User: My target is the bacterial ribosomal protein S18 acetylase RimI: MSTNITFRLATIEDLPEIINMLADDTYGSVRENKSIQAFDKYLNAFKKIQEDPNQELTVGEMNGNKVATFQLTFIQYLNFEGNLRAQVEAVRTHSDYRGQGIGTQALNYAINRAKEKGCQIIQLTSDKRRLKAIKFYEKLGFKASHEGFKLKLD

My starting design is a 64-residue minibinder: VDPKEKARVLLDYAQLFGGPTEAEVAEADRLYDELKRSTGADEERIFEKIAALVDRILERAARQ

This is the structural model for those sequences.
């Protein structure tokens, strides 16, 4: 039986559980701080996202529980005759609900949302070590056609 | 962000990550009720009491 997940924009009430899902990292790196100072930083970032029509922080709900989150950024390019592109970031499924196809439903929602916005491309990056995630995205039709480069700015 | 709304979310955050004691939950409830009844400078003062409580809860959790 297909589980019904409702996807919607996040509200401030969702923020603690979104942070919880972001902090749940299976690769042994804890990148999310839980101090009160970190809370203020998350809140300030959330407000900026909420005020930006090109940023959508989404939650998936199932039976009143938050089971997924992801962020979409819509990027207007000049090249390719004004190409609009969607970037997917921070895709997480709540640890208690993994293995139930929730990630597929979340990504399908993101893809459909990008189409609704008129995007010609939806893109993401994934840590090369996340082999299961890479296979998952390829199964959904994503192509690893480019190299990603990151430079830490201090 | 409305201070009453911020305080609610901050308390939810502390509950999720801090493991507050029963006494701390009761104190948080009392302060939040007081905050809901407050305006102006009193609102800021009560919010700072809530923030201090949450800070203690989260700092204790970080030491464990």
């Amino acid at each position: 039986m297909s589980t019904n997940i409702t996807f919607r924009l996040a509200t401030i009430e969702d923020l603690p559980e979104i942070i919880n899902m972001l902090a749940d990292d299976t690769y042994g790196s804890v990148r999310e701080n839980k101090s009160i100072q970190a809370f203020d930083k998350y809140l300030n970032a959330f407000k900026k996202i909420q005020e930006d029509p090109n940023q959508e922080l989404t939650v998936g709900e199932m039976n009143g529980n938050k089971v997924a989150t992801f962020q979409l950024t819509f990027i207007q390019y000049l090249n390719f005759e004004g190409n609009l592109r969607a970037q997917v970031e921070a895709v997480r499924t709540h640890s208690d609900y993994r293995g139930q196809g929730i990630g597929t439903q979340a990504l399908n929602y993101a893809i459909n949302r990008a189409k609704e916005k008129g995007c010609q491309i939806i893109q993401l990056t994934s840590d090369k070590r996340r082999l299961k995630a890479i296979k998952f995205y390829e199964k959904l039709g994503f192509k690893a056609s480019h190299e990603g480069f990151k430079l830490k700015l201090d | 962000v409305d201070p009453k709304e911020k305080a609610r979310v901050l308390l939810d955050y502390a509950q999720l990550f801090g493991g507050p004691t029963e006494a701390e939950v009761a104190e948080a409830d009392r302060l939040y009720d007081e905050l809901k009844r407050s305006t102006g400078a009193d609102e800021e003062r009560i919010f700072e009491k809530i923030a201090a409580l949450v800070d203690r809860i989260l700092e204790r959790a970080a030491r464990q």

Where does it sit?

Advisor: Mainly on target helices. Binder helix 1 covers the target's Ile12, Pro16, Ile19, Asn20, Phe39 and Leu43 and reaches its loop at Lys34 and Ser35, while binder helix 3 rests on target Ile36. All structures and outcomes here are computed predictions, with no binding measured. Each design is compared with the template, the best design so far.

User: How would V9M change the interaction with the target?

Advisor: It is predicted to weaken it greatly. Binder Val9, on helix 1, nestles among the target's Ile12, Pro16 and Phe39. With methionine, the binder cannot be placed reliably, which suggests the space is too tight for a long side chain. Valine stays.

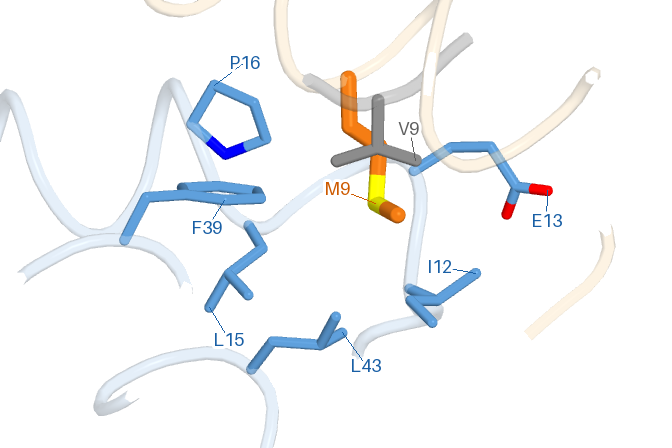
V9M near target Ile12, Pro16 and Phe39, with the old side chain gray, the new one orange and target residues blue. Dashes in these pictures mark polar contacts in a single prediction; a bond that most other predictions lack is treated as absent in the text.

User: Does F17Y weaken the interaction?

Advisor: Yes, predicted binding falls sharply. Binder Phe17, on helix 1, lies against target Ile19, Asn20 and Lys34. Tyrosine keeps these contacts and hydrogen-bonds to the backbone of the first two, but binder Tyr13 loses its bond to the target's Ser35 backbone. Accommodating the hydroxyl may disturb the neighboring fit, and the mutation is dropped.

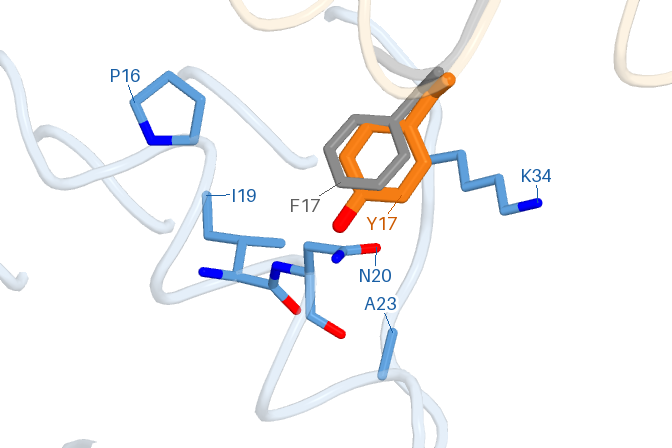
F17Y beside target Ile19, Asn20 and Lys34.

User: Does L16Q cost us anything in binding?

Advisor: Yes, some predicted binding is lost. On helix 1, binder Leu16 spans target Pro16, Glu17 and Asn20, whereas glutamine reaches only Asn20. A polar amide is probably a poorer cover for the nonpolar proline ring, so the template is unchanged.

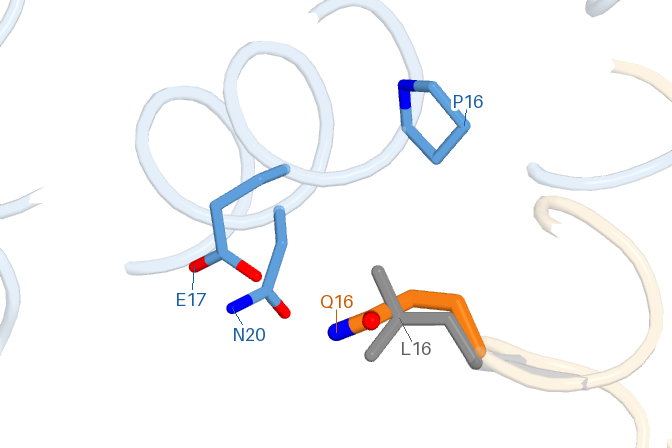
L16Q with target Pro16, Glu17 and Asn20.

User: How would A51V change the interaction?

Advisor: It likely wouldn't change predicted binding. Alanine and valine at this helix 3 position both only graze target Ile36. Binder Lys6 loses contact with target Phe39, apparently harmlessly. The template keeps alanine.

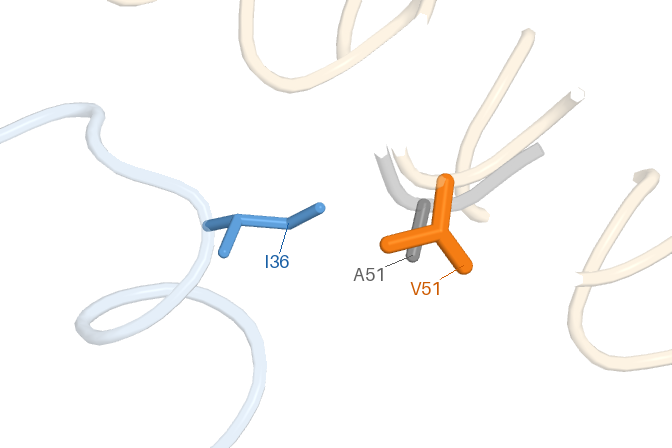
A51V near target Ile36.

User: Does V1L+D55S+L58N weaken the interaction?

Advisor: Yes, the modelled interaction is weaker. Binder residue 1, in the opening loop, moves from target Lys47 to Asp40, Leu43 and Asn44, and binder Glu5 gains a salt bridge to that lysine. On helix 3, Ser55 retains little contact with target Ile36, and Asn58 lets go of target Ser35 and Ile36. Binder Tyr13 also loses contacts. The lost packing may outweigh the gains, but no single mutation can be blamed, and none is kept.

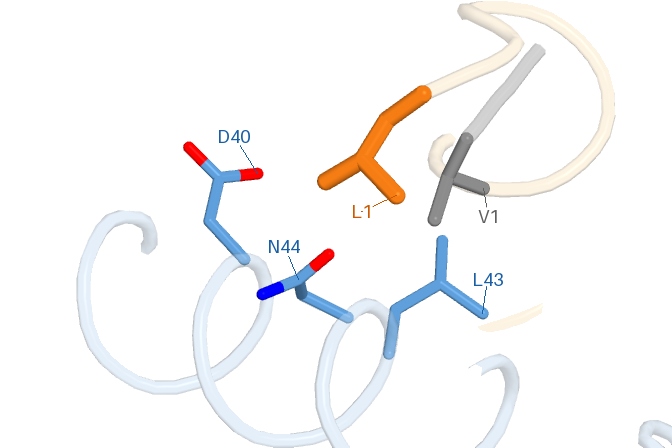
V1L near target Asp40, Leu43 and Asn44, with the old binder laid onto the new pose.

User: Does E5L+V9A+L16I cost us any binding?

Advisor: No, it gains predicted binding and becomes the template. Along binder helix 1, Glu5 rests on target Ile12, while its replacement only brushes Ile12 and Glu13. Ala9 keeps target Pro16 and Phe39 but gives up Ile12, and Ile16 keeps target Pro16 and Asn20 but gives up Glu17. These contacts don't explain the gain. Alanine's small size and preference for helices may help, but the credit belongs to the combination.

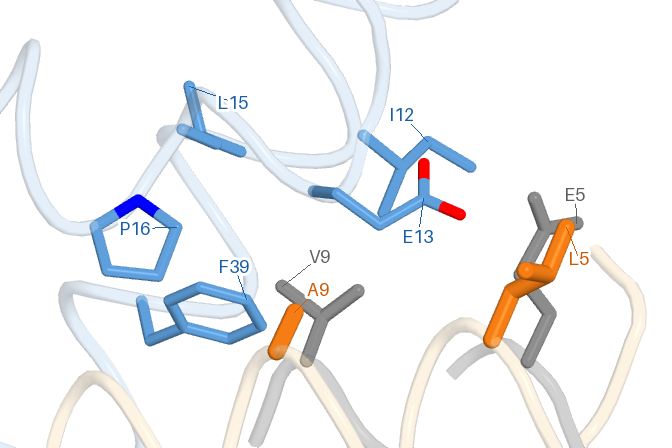
V9A and E5L with target Ile12, Glu13, Pro16 and Phe39.

User: What would V1I+F17A+D55E do to the interaction?

Advisor: It is expected to weaken it severely, so the template stands. Binder Ile1 adds contact with target Leu43, and Glu55 still meets target Ile36. Ala17, however, leaves target Ile19 and Asn20 and hardly reaches Lys34. Losing the ring is a plausible cause, though this design doesn't isolate it.

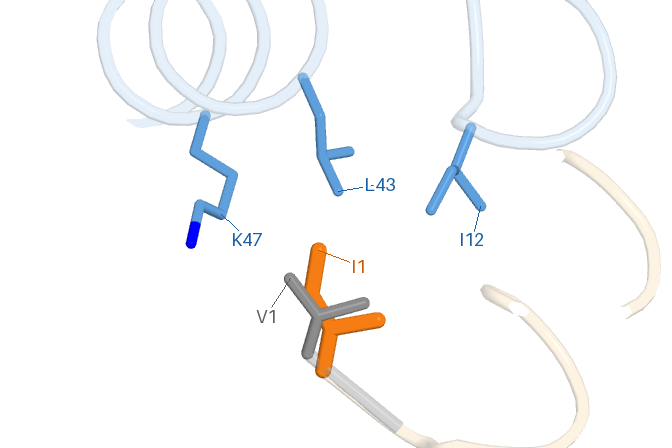
V1I among target Ile12, Leu43 and Lys47.

User: Does R8K weaken the interaction?

Advisor: No, the predicted interaction is essentially unaffected. Neither side chain at this helix 1 position makes lasting contact with the target, and both are positively charged. Arginine stays.

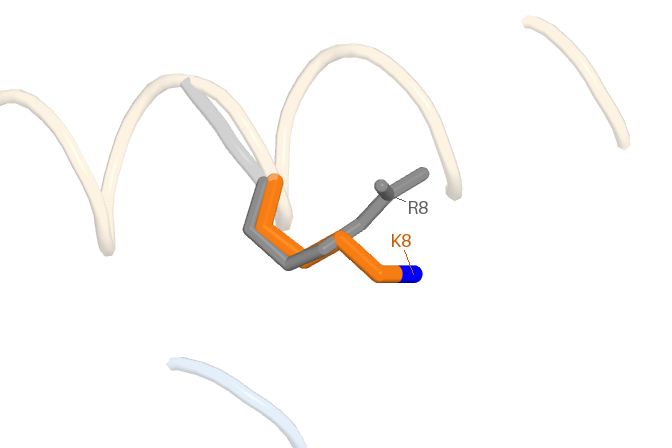
R8K, with no target residue close enough to be drawn.

User: Is there a binding cost to K6Y?

Advisor: No, predicted binding improves, and the mutation joins the template. Binder Lys6, on helix 1, forms a salt bridge with target Asp40 and touches Leu43. Tyrosine hydrogen-bonds to that aspartate and lies against both target Phe39 and Leu43. A ring with a polar tip seems well suited to this edge of the hydrophobic patch. Elsewhere, binder Tyr13 and Phe17 shift from target Lys34 to Asn33, and binder Ala61 picks up the lysine.

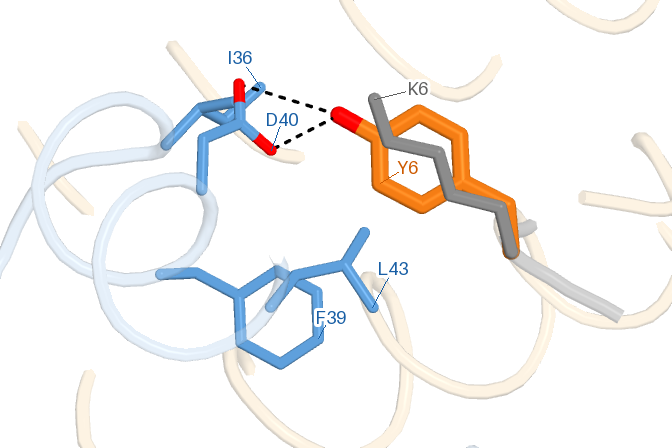
K6Y beside target Phe39, Asp40 and Leu43.

User: How would D12R change the interaction?

Advisor: It is predicted to weaken it. Like binder Asp12 on helix 1, arginine rests on target Pro16, and it adds a salt bridge to target Glu17. But binder Tyr13 and Phe17 leave target Asn33 for Ser35 and Lys34, respectively. That shift may cost more than the new charge pair returns, so aspartate stays.

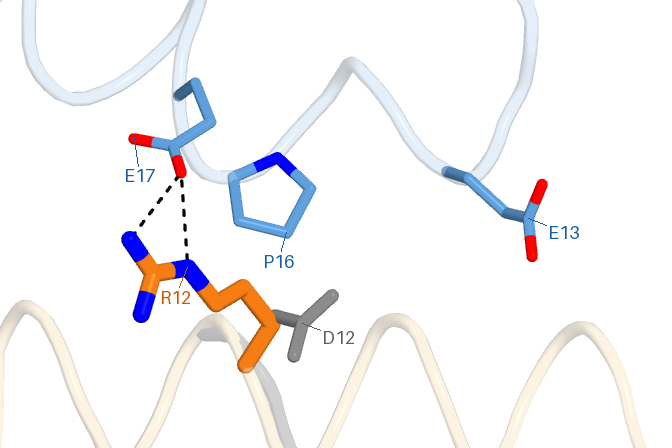
D12R with target Glu13, Pro16 and Glu17.

User: Does Y13F+I16M+R63Y weaken the interaction?

Advisor: Yes, by a large predicted margin, and none is carried forward. Lacking the hydroxyl, binder Phe13 on helix 1 keeps target Pro16, Ile19 and Phe39 but loses Asn33, including a backbone hydrogen bond. Binder Met16 trades target Asn20 for Glu17, and position 63 on helix 3 loses its faint contact with target Arg31. Binder Phe17 and Ala61 also release target Asn33 and Lys34. A looser hold on that stretch may be responsible, but the mutations' effects can't be separated.

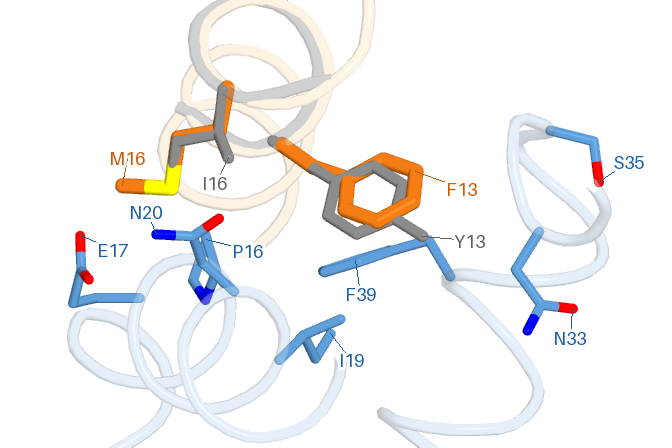
Y13F and I16M among target Pro16, Glu17, Ile19, Asn20, Asn33 and Phe39.

User: Does F17T cost us anything?

Advisor: Yes, a great deal of predicted binding is lost. Binder Phe17 covers target Ile19, Asn20 and Asn33, while threonine meets only Lys34. Binder Tyr13 also loses target Asn33, and binder Ala9 loses target Pro16. A short polar side chain probably can't fill the ring's place, so phenylalanine remains.

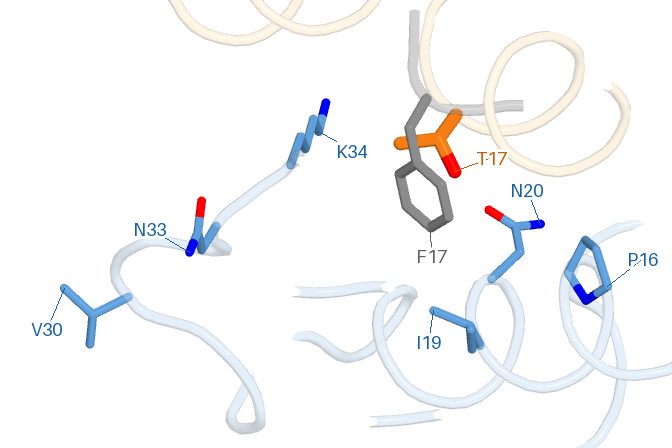
F17T near target Ile19, Asn20, Asn33 and Lys34.

User: How would A9G+D12G+F17L affect the interaction?

Advisor: It is expected to weaken it greatly, leaving the template as it is. Binder Gly9 only skims target Pro16 and Phe39, Gly12 hardly reaches that proline, and Leu17 retains just target Asn20. Each mutation removes packing, and the glycines may also destabilize helix 1, so the cause could be shared.

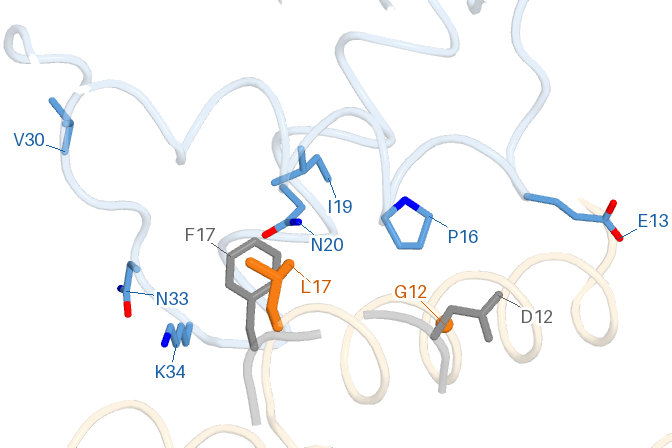
F17L and D12G with target Pro16, Ile19, Asn20 and Asn33.

User: Does Y13V weaken the interaction?

Advisor: Yes, the computed interaction is far weaker. Valine still touches target Pro16 and Phe39, but loses Ile19 and Asn33, along with the backbone hydrogen bond. The site appears to need tyrosine's reach, and the template keeps it.

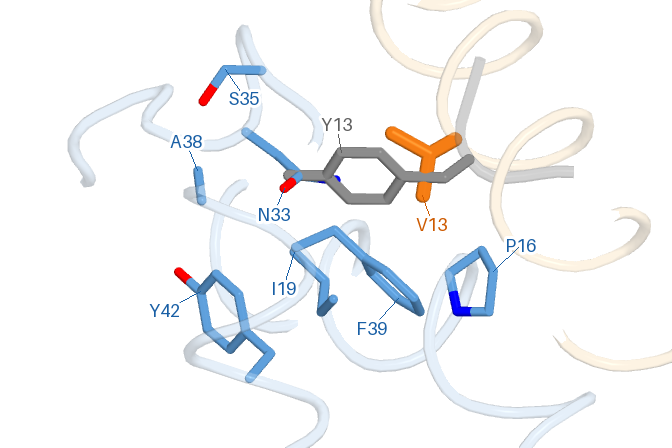
Y13V among target Pro16, Ile19, Asn33 and Phe39.

User: Does A9K+V54M+A62Y cost us binding?

Advisor: Yes, the predicted loss is large, and all are dropped. In the template, Ala9 sits against target Pro16 and Phe39. On helix 3, Val54 touches target Ile36, and the Ala62 backbone hydrogen-bonds to target Arg31. The variant has no dependable placement from which to read new contacts. A long, charged Lys9 may crowd its site, as methionine seems to, but the other mutations could contribute.

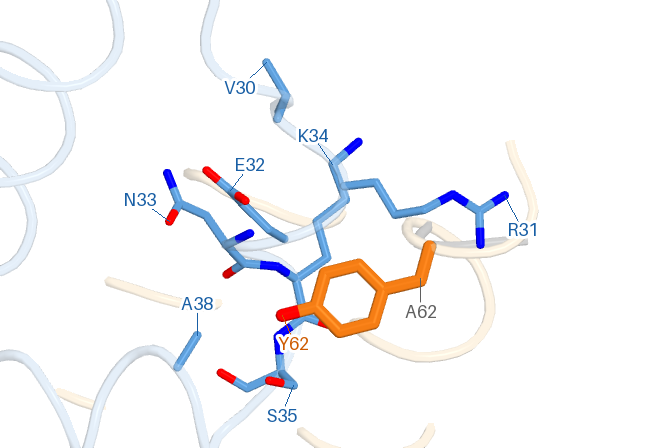
A62Y near target Arg31, Asn33 and Lys34, with the variant laid onto the earlier design's pose.

User: How would D12G alone change the interaction?

Advisor: It is predicted to weaken it sharply, so aspartate stays. Binder Asp12 leans on target Pro16, which glycine scarcely reaches. Lost packing and a more flexible helix could both matter. This would fit the milder loss with arginine, which keeps the proline contact and favors helices.

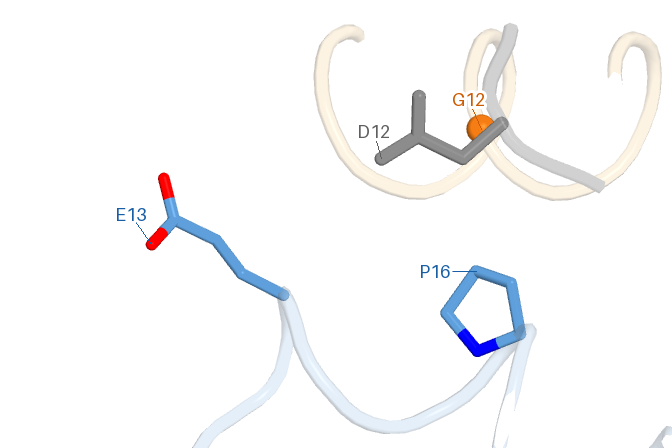
D12G beside target Glu13 and Pro16.

User: Does A28G+D29R+D42E weaken the interaction?

Advisor: No, predicted binding is about the same. Binder positions 28 and 29 on helix 2 and 42 on helix 3 have no persistent target contact before or after, which probably explains the tolerance. The mutations aren't adopted.

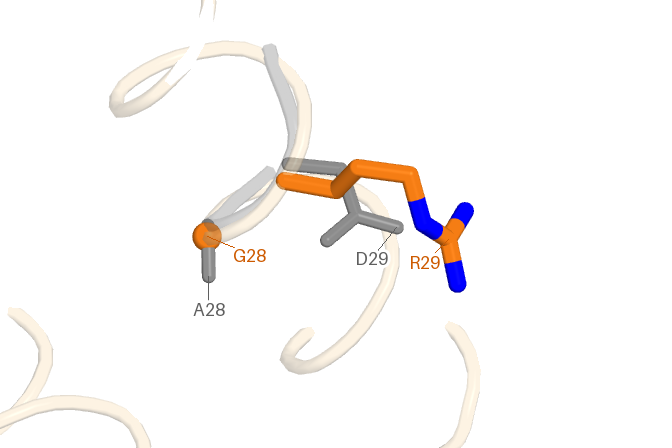
A28G and D29R, with no target residue near enough to be drawn.

User: Which design is best overall?

Advisor: The one carrying E5L+K6Y+V9A+L16I, predicted to bind far better than the start: VDPKLYARALLDYAQIFGGPTEAEVAEADRLYDELKRSTGADEERIFEKIAALVDRILERAARQ

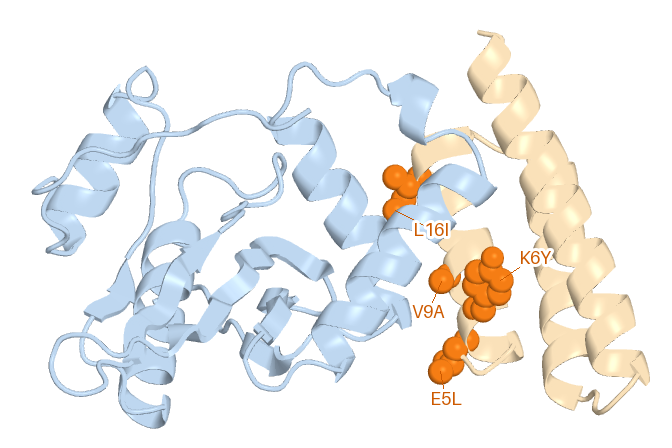
The whole final complex, with the target pale blue, the binder pale orange and side chains that differ from the start as orange spheres.

User: What does this target want from a binder?

Advisor: The predictions favor a helix laying aromatic side chains across the target's hydrophobic patch. At binder position 6, tyrosine covers target Phe39 and Leu43 while bonding to Asp40. At 13, tyrosine links target Pro16, Ile19 and Phe39 to the Asn33 backbone. At 17, phenylalanine covers target Ile19 and Asn20, and every design replacing it fares far worse, even with tyrosine.

Around target Pro16, they favor a small nonpolar residue at binder position 9, aspartate over arginine or glycine at 12, and a branched hydrophobic residue at 16, though Ala9 and Ile16 are supported only together with Leu5. Binder Leu10, Val54 and Asp55 cover target Ile36, and binder Leu58 meets the adjoining loop.

The predictions argue against long side chains at binder position 9, glycine on helix 1's contact face, and trading existing packing for a new hydrogen bond or salt bridge.